# Substitutions in a nanobody designed against a Vibrio phage protein

The target is a putative phage regulatory protein from Vibrio, possibly a single domain of it. The binder is a nanobody of 118 residues.

Target sequence: MTCINKTRKQLIQLIHVGKSRLGMDEDTYRTMLTNIIGVSSAKDATWQQLEQVVTHMATLGFKPARSRQYSPKSGTARSRVTDAIRALWIVMFKQGFIEDGSEYALRVWIERTCGISSAQWLKDESASKVLESLKQWHKRVMVQRLAKPALKAESYREVCRQFELTGGAL

Starting nanobody: EVQLQASGGGLVQPGGSLRLSCAASGITVSEYPMSWYRQAPGKQREVVATILRNGFTFYQDSVEGRFTISRDMAKNTVYLQMNSLKPEDTAVYFCNAIEQGIRLSEYWGQGTQVTVSS

Predicted structure:
């Protein structure tokens, strides 16, 4: 066996995959790192500390790629991005920005605005572009509804926070 | 009033190149998703390439690597550079703009003929 131990770079990459697969937001992830190894960034961790983080993530249900024995026909990384697209579509529907919250209406919107089929948007690169496009549109319509053009310079997350604080003008 | 005018079509040999232009008036091309569609005789219109407001691009699998969508903000024009043309690329090509809102609104241009024959 020519590669028994993972390199530091491989461990950092595995930790980032684990963060994504476990659905950790940034605050949860940094708190976990601080609690386990005393630092808030994987870049500051020793090789042994990185192994401890990977082991901990395994106890939370993260399975490293080398131990993948089978995969259900759903639940891939691509599935998570497409789920985020669907979730945002429903949020925008509930906020009154979208007339029809159905999966069919979402598929039509993607096909007409991005020019890709349902099969094409399941590719990682395409799904990420669709999600970013939808976030940017959501930001624009929130700024418009709040009538606060200065918010155009703020991040999407900040505009969402402002929109929630005003009750979304619901 | 929105107008989209596609031009630049013609007759080329297989392996040749063409550049299509879609000049827009009444809208700013950077504010809308813009697409090129094509329709071959007896077939339904199909999307070929799209450029989003933020500059992200999408391509139909059959043209990826051969066609490039781009835009020139100063000329308010969208382009389709078509390389390594094949007989199956023969079609009328149309440009399209999508206004994103609670309901989608579409603007279509007149087409330009592209013929690829040996």
């Amino acid at each position: 066996m020519t590669c028994i131990n993972k390199t530091r770079k491989q461990l950092i990459q595995l930790i980032h995959v684990g963060k994504s697969r476990l659905g950790m937001d940034e605050d949860t992830y940094r708190t976990m790192l601080t609690n386990i190894i005393g630092v808030s960034s994987a870049k500051d961790a020793t090789w042994q500390q990185l192994e401890q983080v990977v082991t901990h993530m395994a106890t939370l249900g993260f399975k490293p790629a080398r131990s993948r024995q089978y995969s259900p026909k759903s639940g891939t990384a691509r599935s998570r991005v497409t789920d985020a697209i669907r979730a945002l579509w429903i949020v925008m529907f509930k906020q009154g920005f979208i007339e029809d919250g159905s999966e069919y209406a979402l598929r039509v919107w993607i096909e007409r605005t991005c020019g890709i089929s349902s099969a094409q948007w399941l590719k990682d690169e395409s799904a990420s572009k669709v999600l970013e496009s939808l976030k940017q549109w959501h930001k624009r319509v929130m700024v418009q509804r709040l009538a606060k053009p200065a918010l155009k310079a703020e991040s999407y997350r900040e505009v969402c926070r402002q929109f929630e604080l005003t009750g979304g003008a619901l | 009033e929105v107008q989209l005018q596609a031009s630049g079509g013609g007759l080329v040999q297989p392996g040749g190149s063409l550049r299509l232009s879609c000049a827009a008036s009444g809208i700013t091309v950077s504010e809308y998703p813009m697409s090129w569609y094509r329709q071959a005789p007896g077939k339904q219109r199909e999307v070929v390439a799209t450029i989003l407001r933020n500059g992200f691009t999408f391509y139909q699998d059959s043209v990826e690597g051969r066609f490039t969508i781009s835009r020139d903000m100063a000329k308010n024009t969208v382009y389709l550079q078509m390389n390594s043309l094949k007989p199956e690329d023969t079609a009328v090509y149309f440009c399209n703009a999508i206004e994103q809102g609670i309901r989608l609104s579409e603007y279509w241009g007149q087409g330009t003929q592209v013929t690829v024959s040996s």

The site is mostly helical. One stretch of the target supplies Val108, Trp109, Arg112, Thr113 and Cys114, and another runs from Ser126 through Lys129, Glu132, Gln136 and Trp137 to Arg140. Loops add Phe97 to Glu99, Gly115 and Ile116. The starting nanobody meets this surface chiefly through its CDR2 and CDR3 loops. Numbering is sequential along each chain and follows no antibody scheme.

All structures and changes in binding described here are computed predictions, not experimental observations. Each design is made from, and compared with, the best one so far, called the reference. Substitutions are always in the nanobody.

Design 1. Arg53 to Leu in CDR2, with Ile102 to Leu and Leu104 to Tyr in CDR3, is predicted to bind far more weakly. In the reference, Arg53 lies against the target's Arg140, Ile102 against its Glu99, and Leu104 against its Trp109, Arg112 and Thr113. The variant has no reliable pose, so its contacts are unknown. Any benefit from separating the two arginines may be outweighed by a poor fit of the larger tyrosine, but the three effects cannot be told apart.

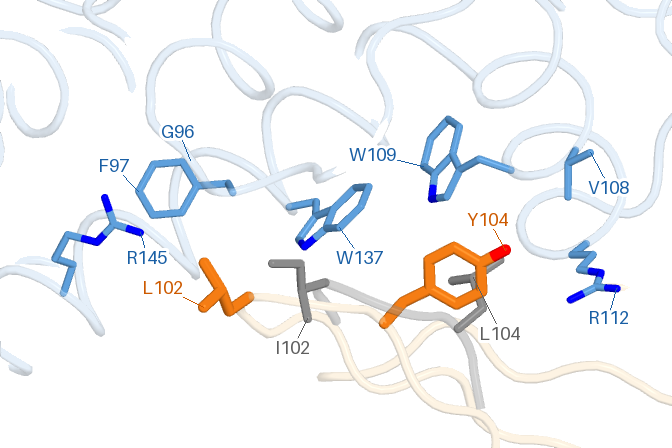
Ile102 to Leu and Leu104 to Tyr near target Phe97, Trp109 and Arg112, with old side chains in gray, new ones in orange and target residues in blue. The close-ups each come from a single predicted structure, whose polar contacts are dashed; the description keeps to bonds found in a majority of the models.

Design 2. Phe58 to Leu in CDR2, Ile102 to Glu and Leu104 to Val together greatly reduce predicted binding. The ring of Phe58 rests on the target's Cys114, Ile116, Ser126 and Lys129. No dependable complex emerges for the variant. Smaller side chains at 58 and 104 could leave both patches underfilled, while Glu102 would bring a negative charge toward the target's Glu99.

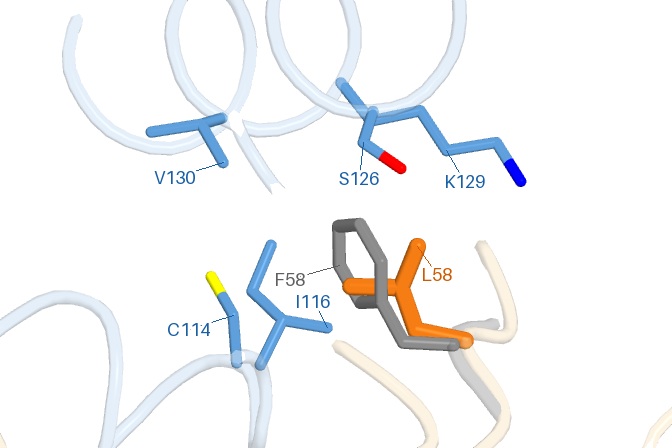
Phe58 to Leu, laid onto the reference pose, with target Cys114, Ile116, Ser126 and Lys129.

Design 3. Asn54 to Asp, alone in CDR2, gives much lower predicted affinity. The asparagine packs against the target's Gln136 and forms a hydrogen bond with it, whereas the aspartate variant cannot be placed with confidence. The two side chains are nearly the same shape, which points to chemistry. Aspartate cannot donate a hydrogen bond from its side chain, and its charge may be unwelcome near the target's Glu132.

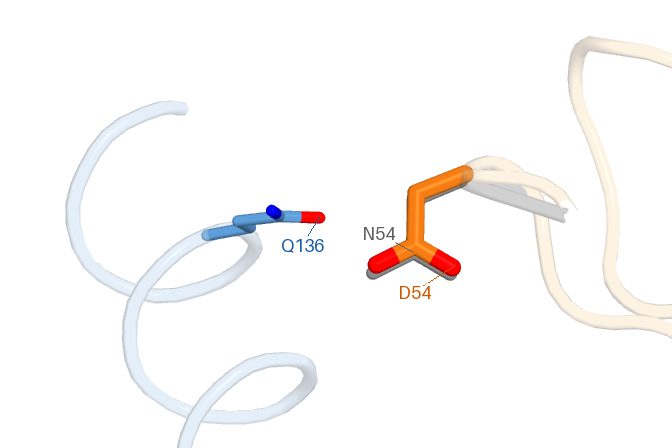
Asn54 to Asp, laid onto the reference pose, beside target Gln136.

Design 4. The pair Arg53 to Ile and Ile102 to His is far inferior by the score. The original residues touch the target's Arg140 and Glu99, respectively, and the new binding geometry is uncertain. Removing a positive charge from beside Arg140 looks favorable on paper, but it does not secure binding in this modelled combination.

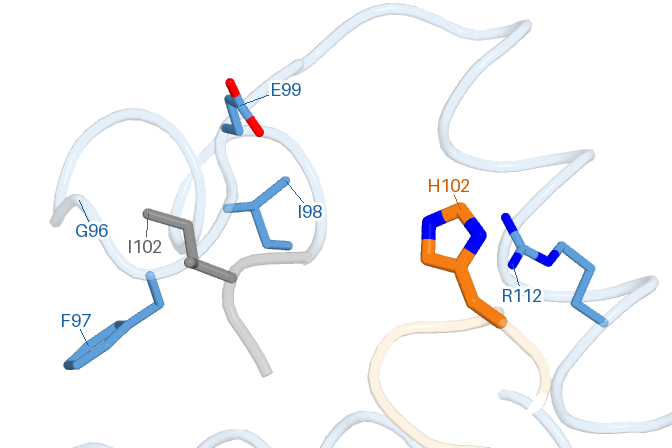
Ile102 to His, laid onto the reference pose, near target Phe97, Glu99 and Arg112.

Design 5. Ile102 to His by itself is expected to hurt badly. A branched hydrocarbon against the target's Glu99 becomes a polar ring, and again no convincing pose results. This substitution is therefore enough to produce a loss like that of design 4. The old contact does not explain why, since histidine is a reasonable neighbor for glutamate.

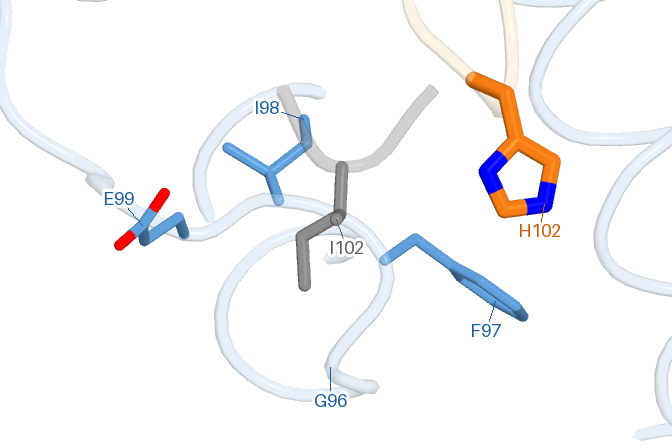
Ile102 to His, laid onto the reference pose, beside target residues Gly96 to Glu99.

Design 6. With Phe56 to Ile in CDR2, the nanobody is predicted to bind much more weakly. Phe56 lies on the target's Lys129 and Glu132, whose side chains offer hydrocarbon surface beneath their charged tips. The isoleucine variant lacks a trustworthy pose. The starting interface may be unable to spare the broad face of the ring.

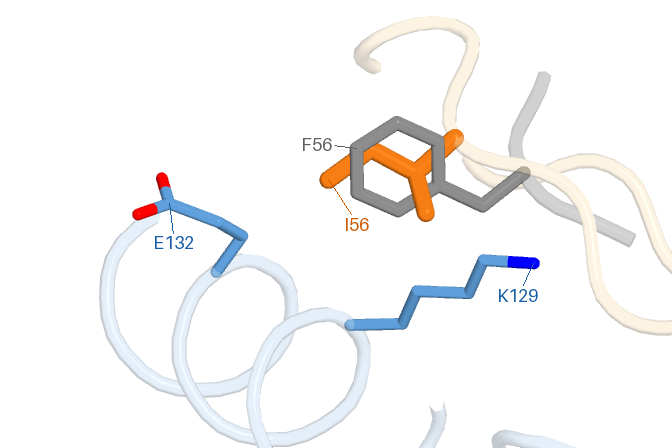
Phe56 to Ile beside target Lys129 and Glu132.

Design 7. Predicted binding falls sharply with Phe56 to Gly and Phe58 to Ile. Between them, the two rings cover the target from Cys114 and Ile116 across to Lys129 and Glu132. One side chain is now absent and the other smaller, and the complex is no longer well defined. Lost packing is a likely cause, though it cannot be divided between the positions.

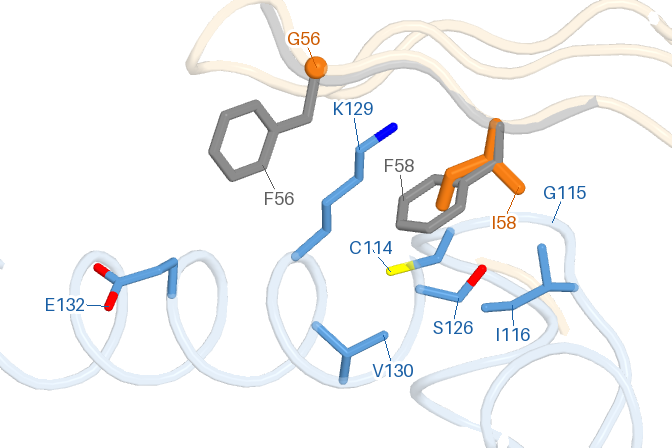
Phe56 to Gly and Phe58 to Ile, laid onto the reference pose, with target Cys114, Ile116, Lys129 and Glu132.

Design 8. Three CDR2 substitutions, Leu52 to Asp, Phe56 to Leu and Phe58 to Trp, make a design far inferior by the score. Leu52 and Phe58 both touch the target's Cys114, and Phe56 sits on its Lys129 and Glu132. With no firm pose for the variant, the cause is open. Aspartate would be costly to bury against cysteine, tryptophan may crowd the patch, and leucine gives up a flat ring.

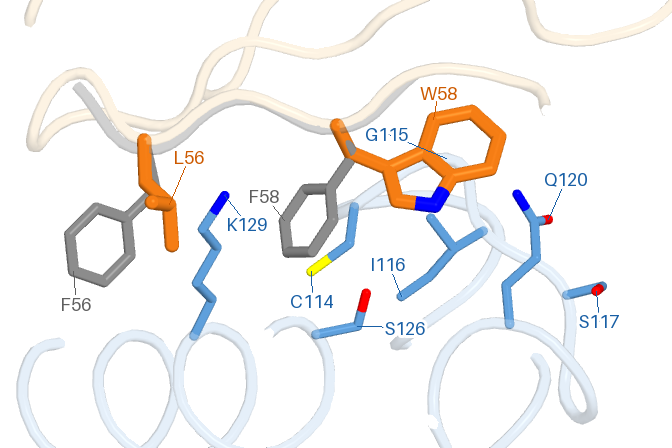
Phe56 to Leu and Phe58 to Trp, laid onto the reference pose, near target Cys114, Ile116, Ser126 and Lys129.

Design 9. For Arg53 to Gly with Ile102 to Val, predicted affinity is lower. Both substitutions remove material from the interface, at the target's Arg140 and Glu99, respectively. The placement of the variant is doubtful, so reduced packing and a more flexible CDR2 are only possible explanations. The starting nanobody remains the reference.

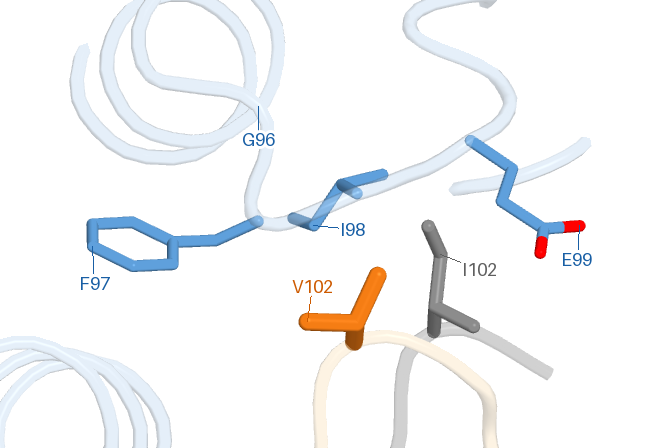
Ile102 to Val beside target Phe97, Ile98 and Glu99.

Design 10. Gln100 to Glu and Gly101 to Asn, adjacent in CDR3, greatly improve predicted binding. Gln100 packs on the target's Trp137 and makes a hydrogen bond to its Arg140. Glu100 keeps the packing, turns the hydrogen bond into a salt bridge, and adds a bond from its own backbone to Trp137. Position 101 only grazes that tryptophan before and after, while the backbone of the nanobody's Leu104 gains a hydrogen bond to the target's Arg112. Charge pairing is the most natural explanation, although asparagine may also restrain the loop and neither substitution is tested alone. This design becomes the reference.

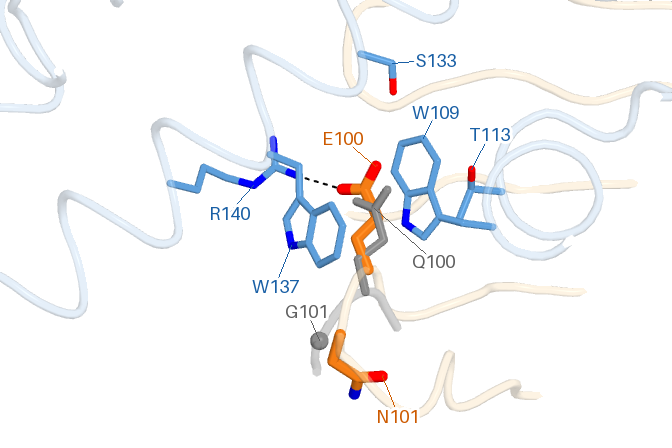
Gln100 to Glu and Gly101 to Asn with target Trp109, Trp137 and Arg140.

Design 11. The combination of Leu52 to Thr, Ile98 to Val in CDR3 and Ile102 to His is predicted to bind more tightly. Thr52 keeps the contact with the target's Cys114, and His102 the one with its Glu99. Val98 still touches the target's Arg112 but leaves Thr113, and the nanobody's Leu104 now reaches the target's Val108. Hydrogen bonds are lost from the nanobody's Thr50 to the Cys114 backbone and from its Asn54 to Gln136, so the contacts do not clearly account for the gain. Histidine at 102, so damaging in design 5, is evidently acceptable in this setting. All three substitutions pass into the new reference.

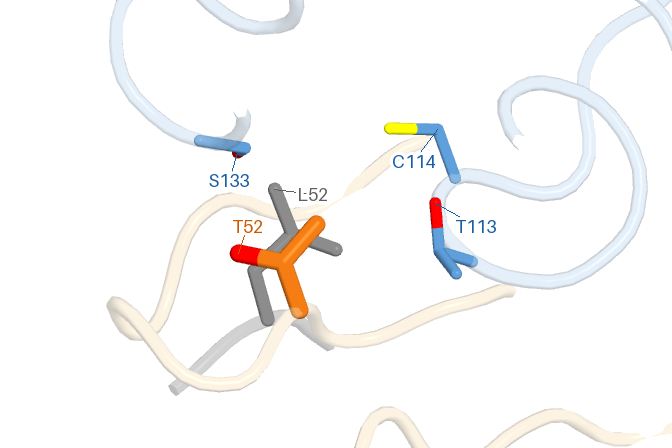
Leu52 to Thr near target Thr113, Cys114 and Ser133.

Design 12. Ser35 to Trp in CDR1, together with Phe56 to Glu, is expected to hurt severely. Ser35 makes only marginal contact with the target's Arg112, and Phe56 packs on its Lys129 and Glu132. The variant settles into no credible pose. Tryptophan may not fit in the space of a serine, and a glutamate that could pair with Lys129 would also have to face Glu132.

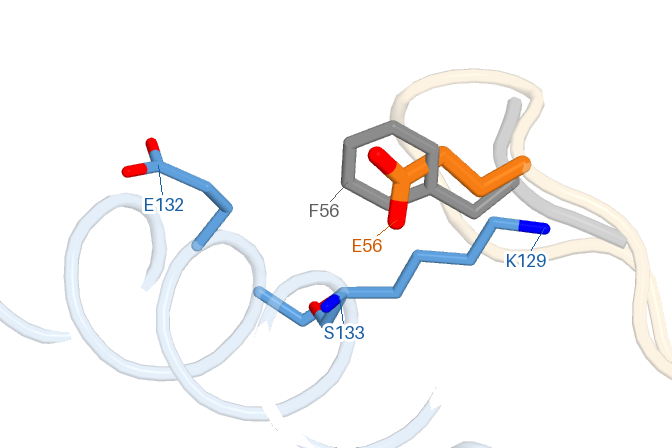
Phe56 to Glu, laid onto the reference pose, with target Lys129, Glu132 and Ser133.

Design 13. Ser105 to Ile in CDR3 is superior by the score. Neither side chain makes a persistent contact with the target, but others nearby shift. The nanobody's Val98 now packs on the target's Thr113 and its Glu100 on Trp109, while Leu104 loses its backbone hydrogen bond to Arg112. The effect is presumably indirect, perhaps because a beta-branched residue favors an extended backbone that positions the loop. Ile105 is carried into the reference.

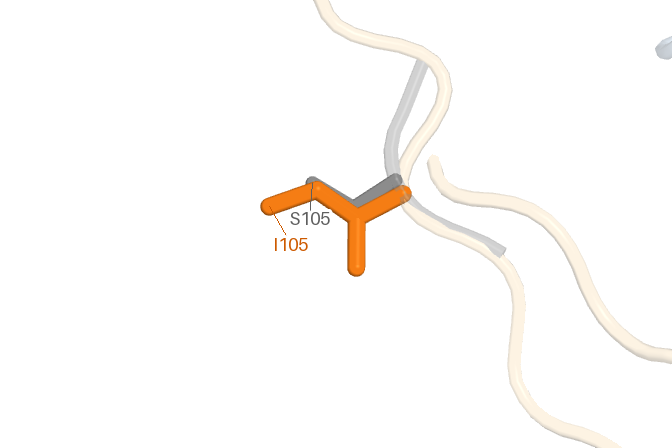
Ser105 to Ile, with no target residue close enough to be drawn.

Design 14. Arg53 to Ile with Phe56 to Ile leaves predicted binding about unchanged. Ile53 packs on the target's Arg140 without the clash of like charges, and Ile56 retains the contacts with its Lys129 and Glu132. Elsewhere in CDR2, Phe58 trades the target's Ser126 for Val130, Thr52 leaves Cys114, and Asn54 loses a hydrogen bond that the reference makes to the Glu132 backbone. Gains and losses appear to balance, and the reference stands.

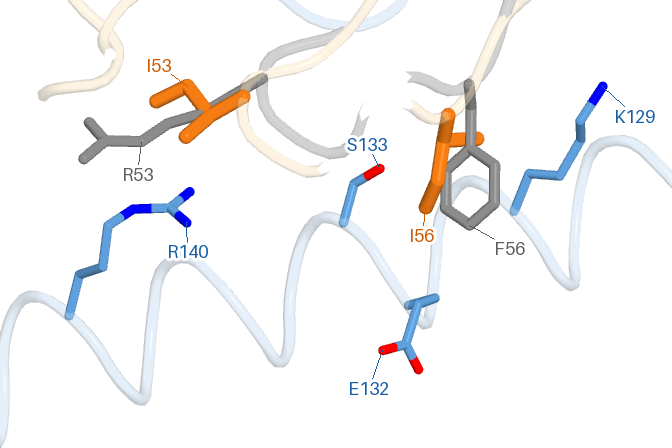
Arg53 to Ile and Phe56 to Ile with target Lys129, Glu132 and Arg140.

Design 15. Phe56 to Ile alone is roughly level with the reference by the score. Isoleucine again lies on the target's Lys129 and Glu132, the same CDR2 contacts shift, and the backbone of the nanobody's Glu100 gains a hydrogen bond to the target's Trp109. Comparison with design 14 suggests that the charge at 53 matters little here. Comparison with design 6 suggests that the improved interface can absorb a substitution that the original could not. Phe56 is retained.

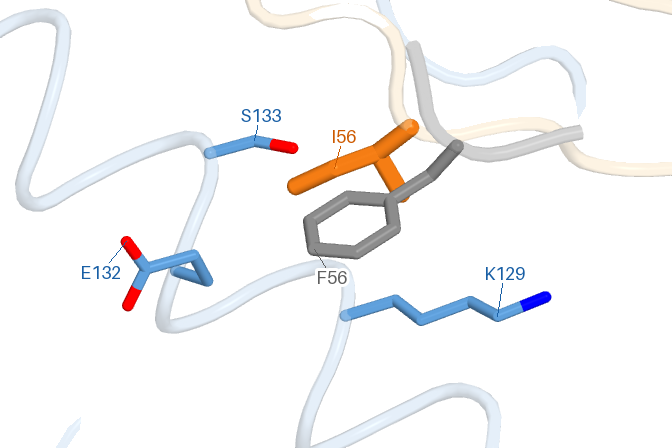
Phe56 to Ile beside target Lys129, Glu132 and Ser133.

Design 16. Pro33 to Thr in CDR1, Phe56 to Tyr and Glu100 to Pro give far lower predicted affinity. In the reference, Pro33 touches the target's Thr113, Phe56 its Lys129 and Glu132, and Glu100 its Trp109, Trp137 and Arg140. The variant's pose is unresolved. Proline at 100 cannot form the salt bridge and constrains the backbone, making it the leading suspect, though the other two substitutions may contribute.

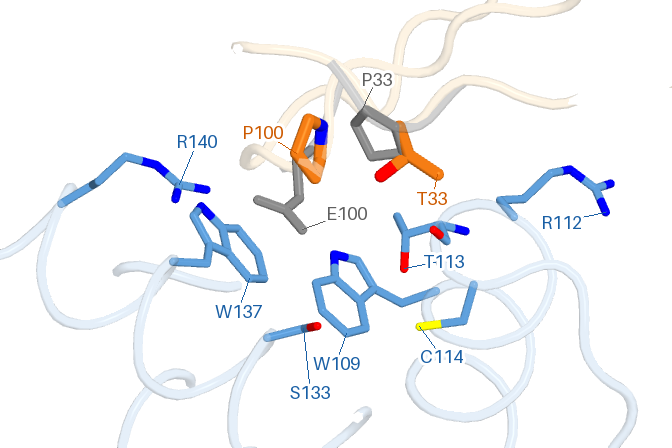
Pro33 to Thr and Glu100 to Pro, laid onto the reference pose, with target Trp109, Thr113, Trp137 and Arg140.

The best overall is design 13, which has a confidently modelled interface and is predicted to bind far more tightly than the starting nanobody. It carries Leu52 to Thr, Ile98 to Val, Gln100 to Glu, Gly101 to Asn, Ile102 to His and Ser105 to Ile.

Final nanobody: EVQLQASGGGLVQPGGSLRLSCAASGITVSEYPMSWYRQAPGKQREVVATITRNGFTFYQDSVEGRFTISRDMAKNTVYLQMNSLKPEDTAVYFCNAVEENHRLIEYWGQGTQVTVSS

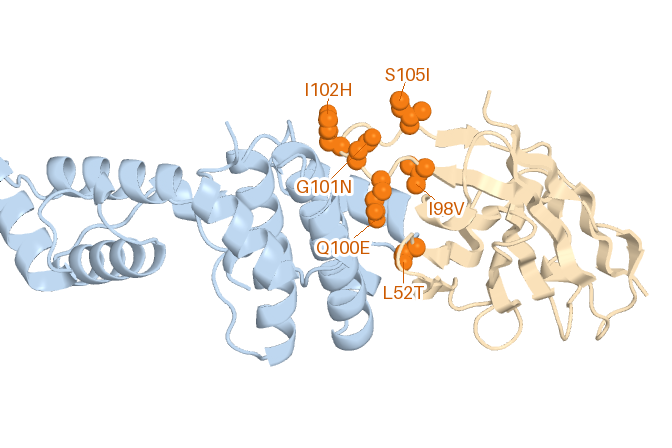
The whole final complex, with the target in pale blue, the nanobody in pale orange and the side chains that differ from the start as orange spheres.

The predictions favor a binder that meets this target's arginines with acidic side chains and covers the neighboring surface with nonpolar ones. In CDR3, Glu100, accompanied by Asn101, pairs with the target's Arg140 and packs between its Trp109 and Trp137. Glu106, never varied, pairs with the target's Arg112. Val98 and Leu104 cover the same helix, His102 sits by the target's Glu99, and Ile105 seems to help from outside the interface.

In CDR2, the predictions favor Thr52 and Phe58 against the target's Cys114, a neutral amide at 54, and a nonpolar side chain at 56, with isoleucine matching phenylalanine only in the improved design. They argue against aspartate at 54 and, less directly because these changes come in combinations, against proline at 100, acidic residues at 52 or 56, bulk at 35, and replacement of Phe58 or Leu104. Removing the positive charge at 53 brings no predicted gain, and the results at 56 and 102 show that a substitution must be judged in the design that carries it.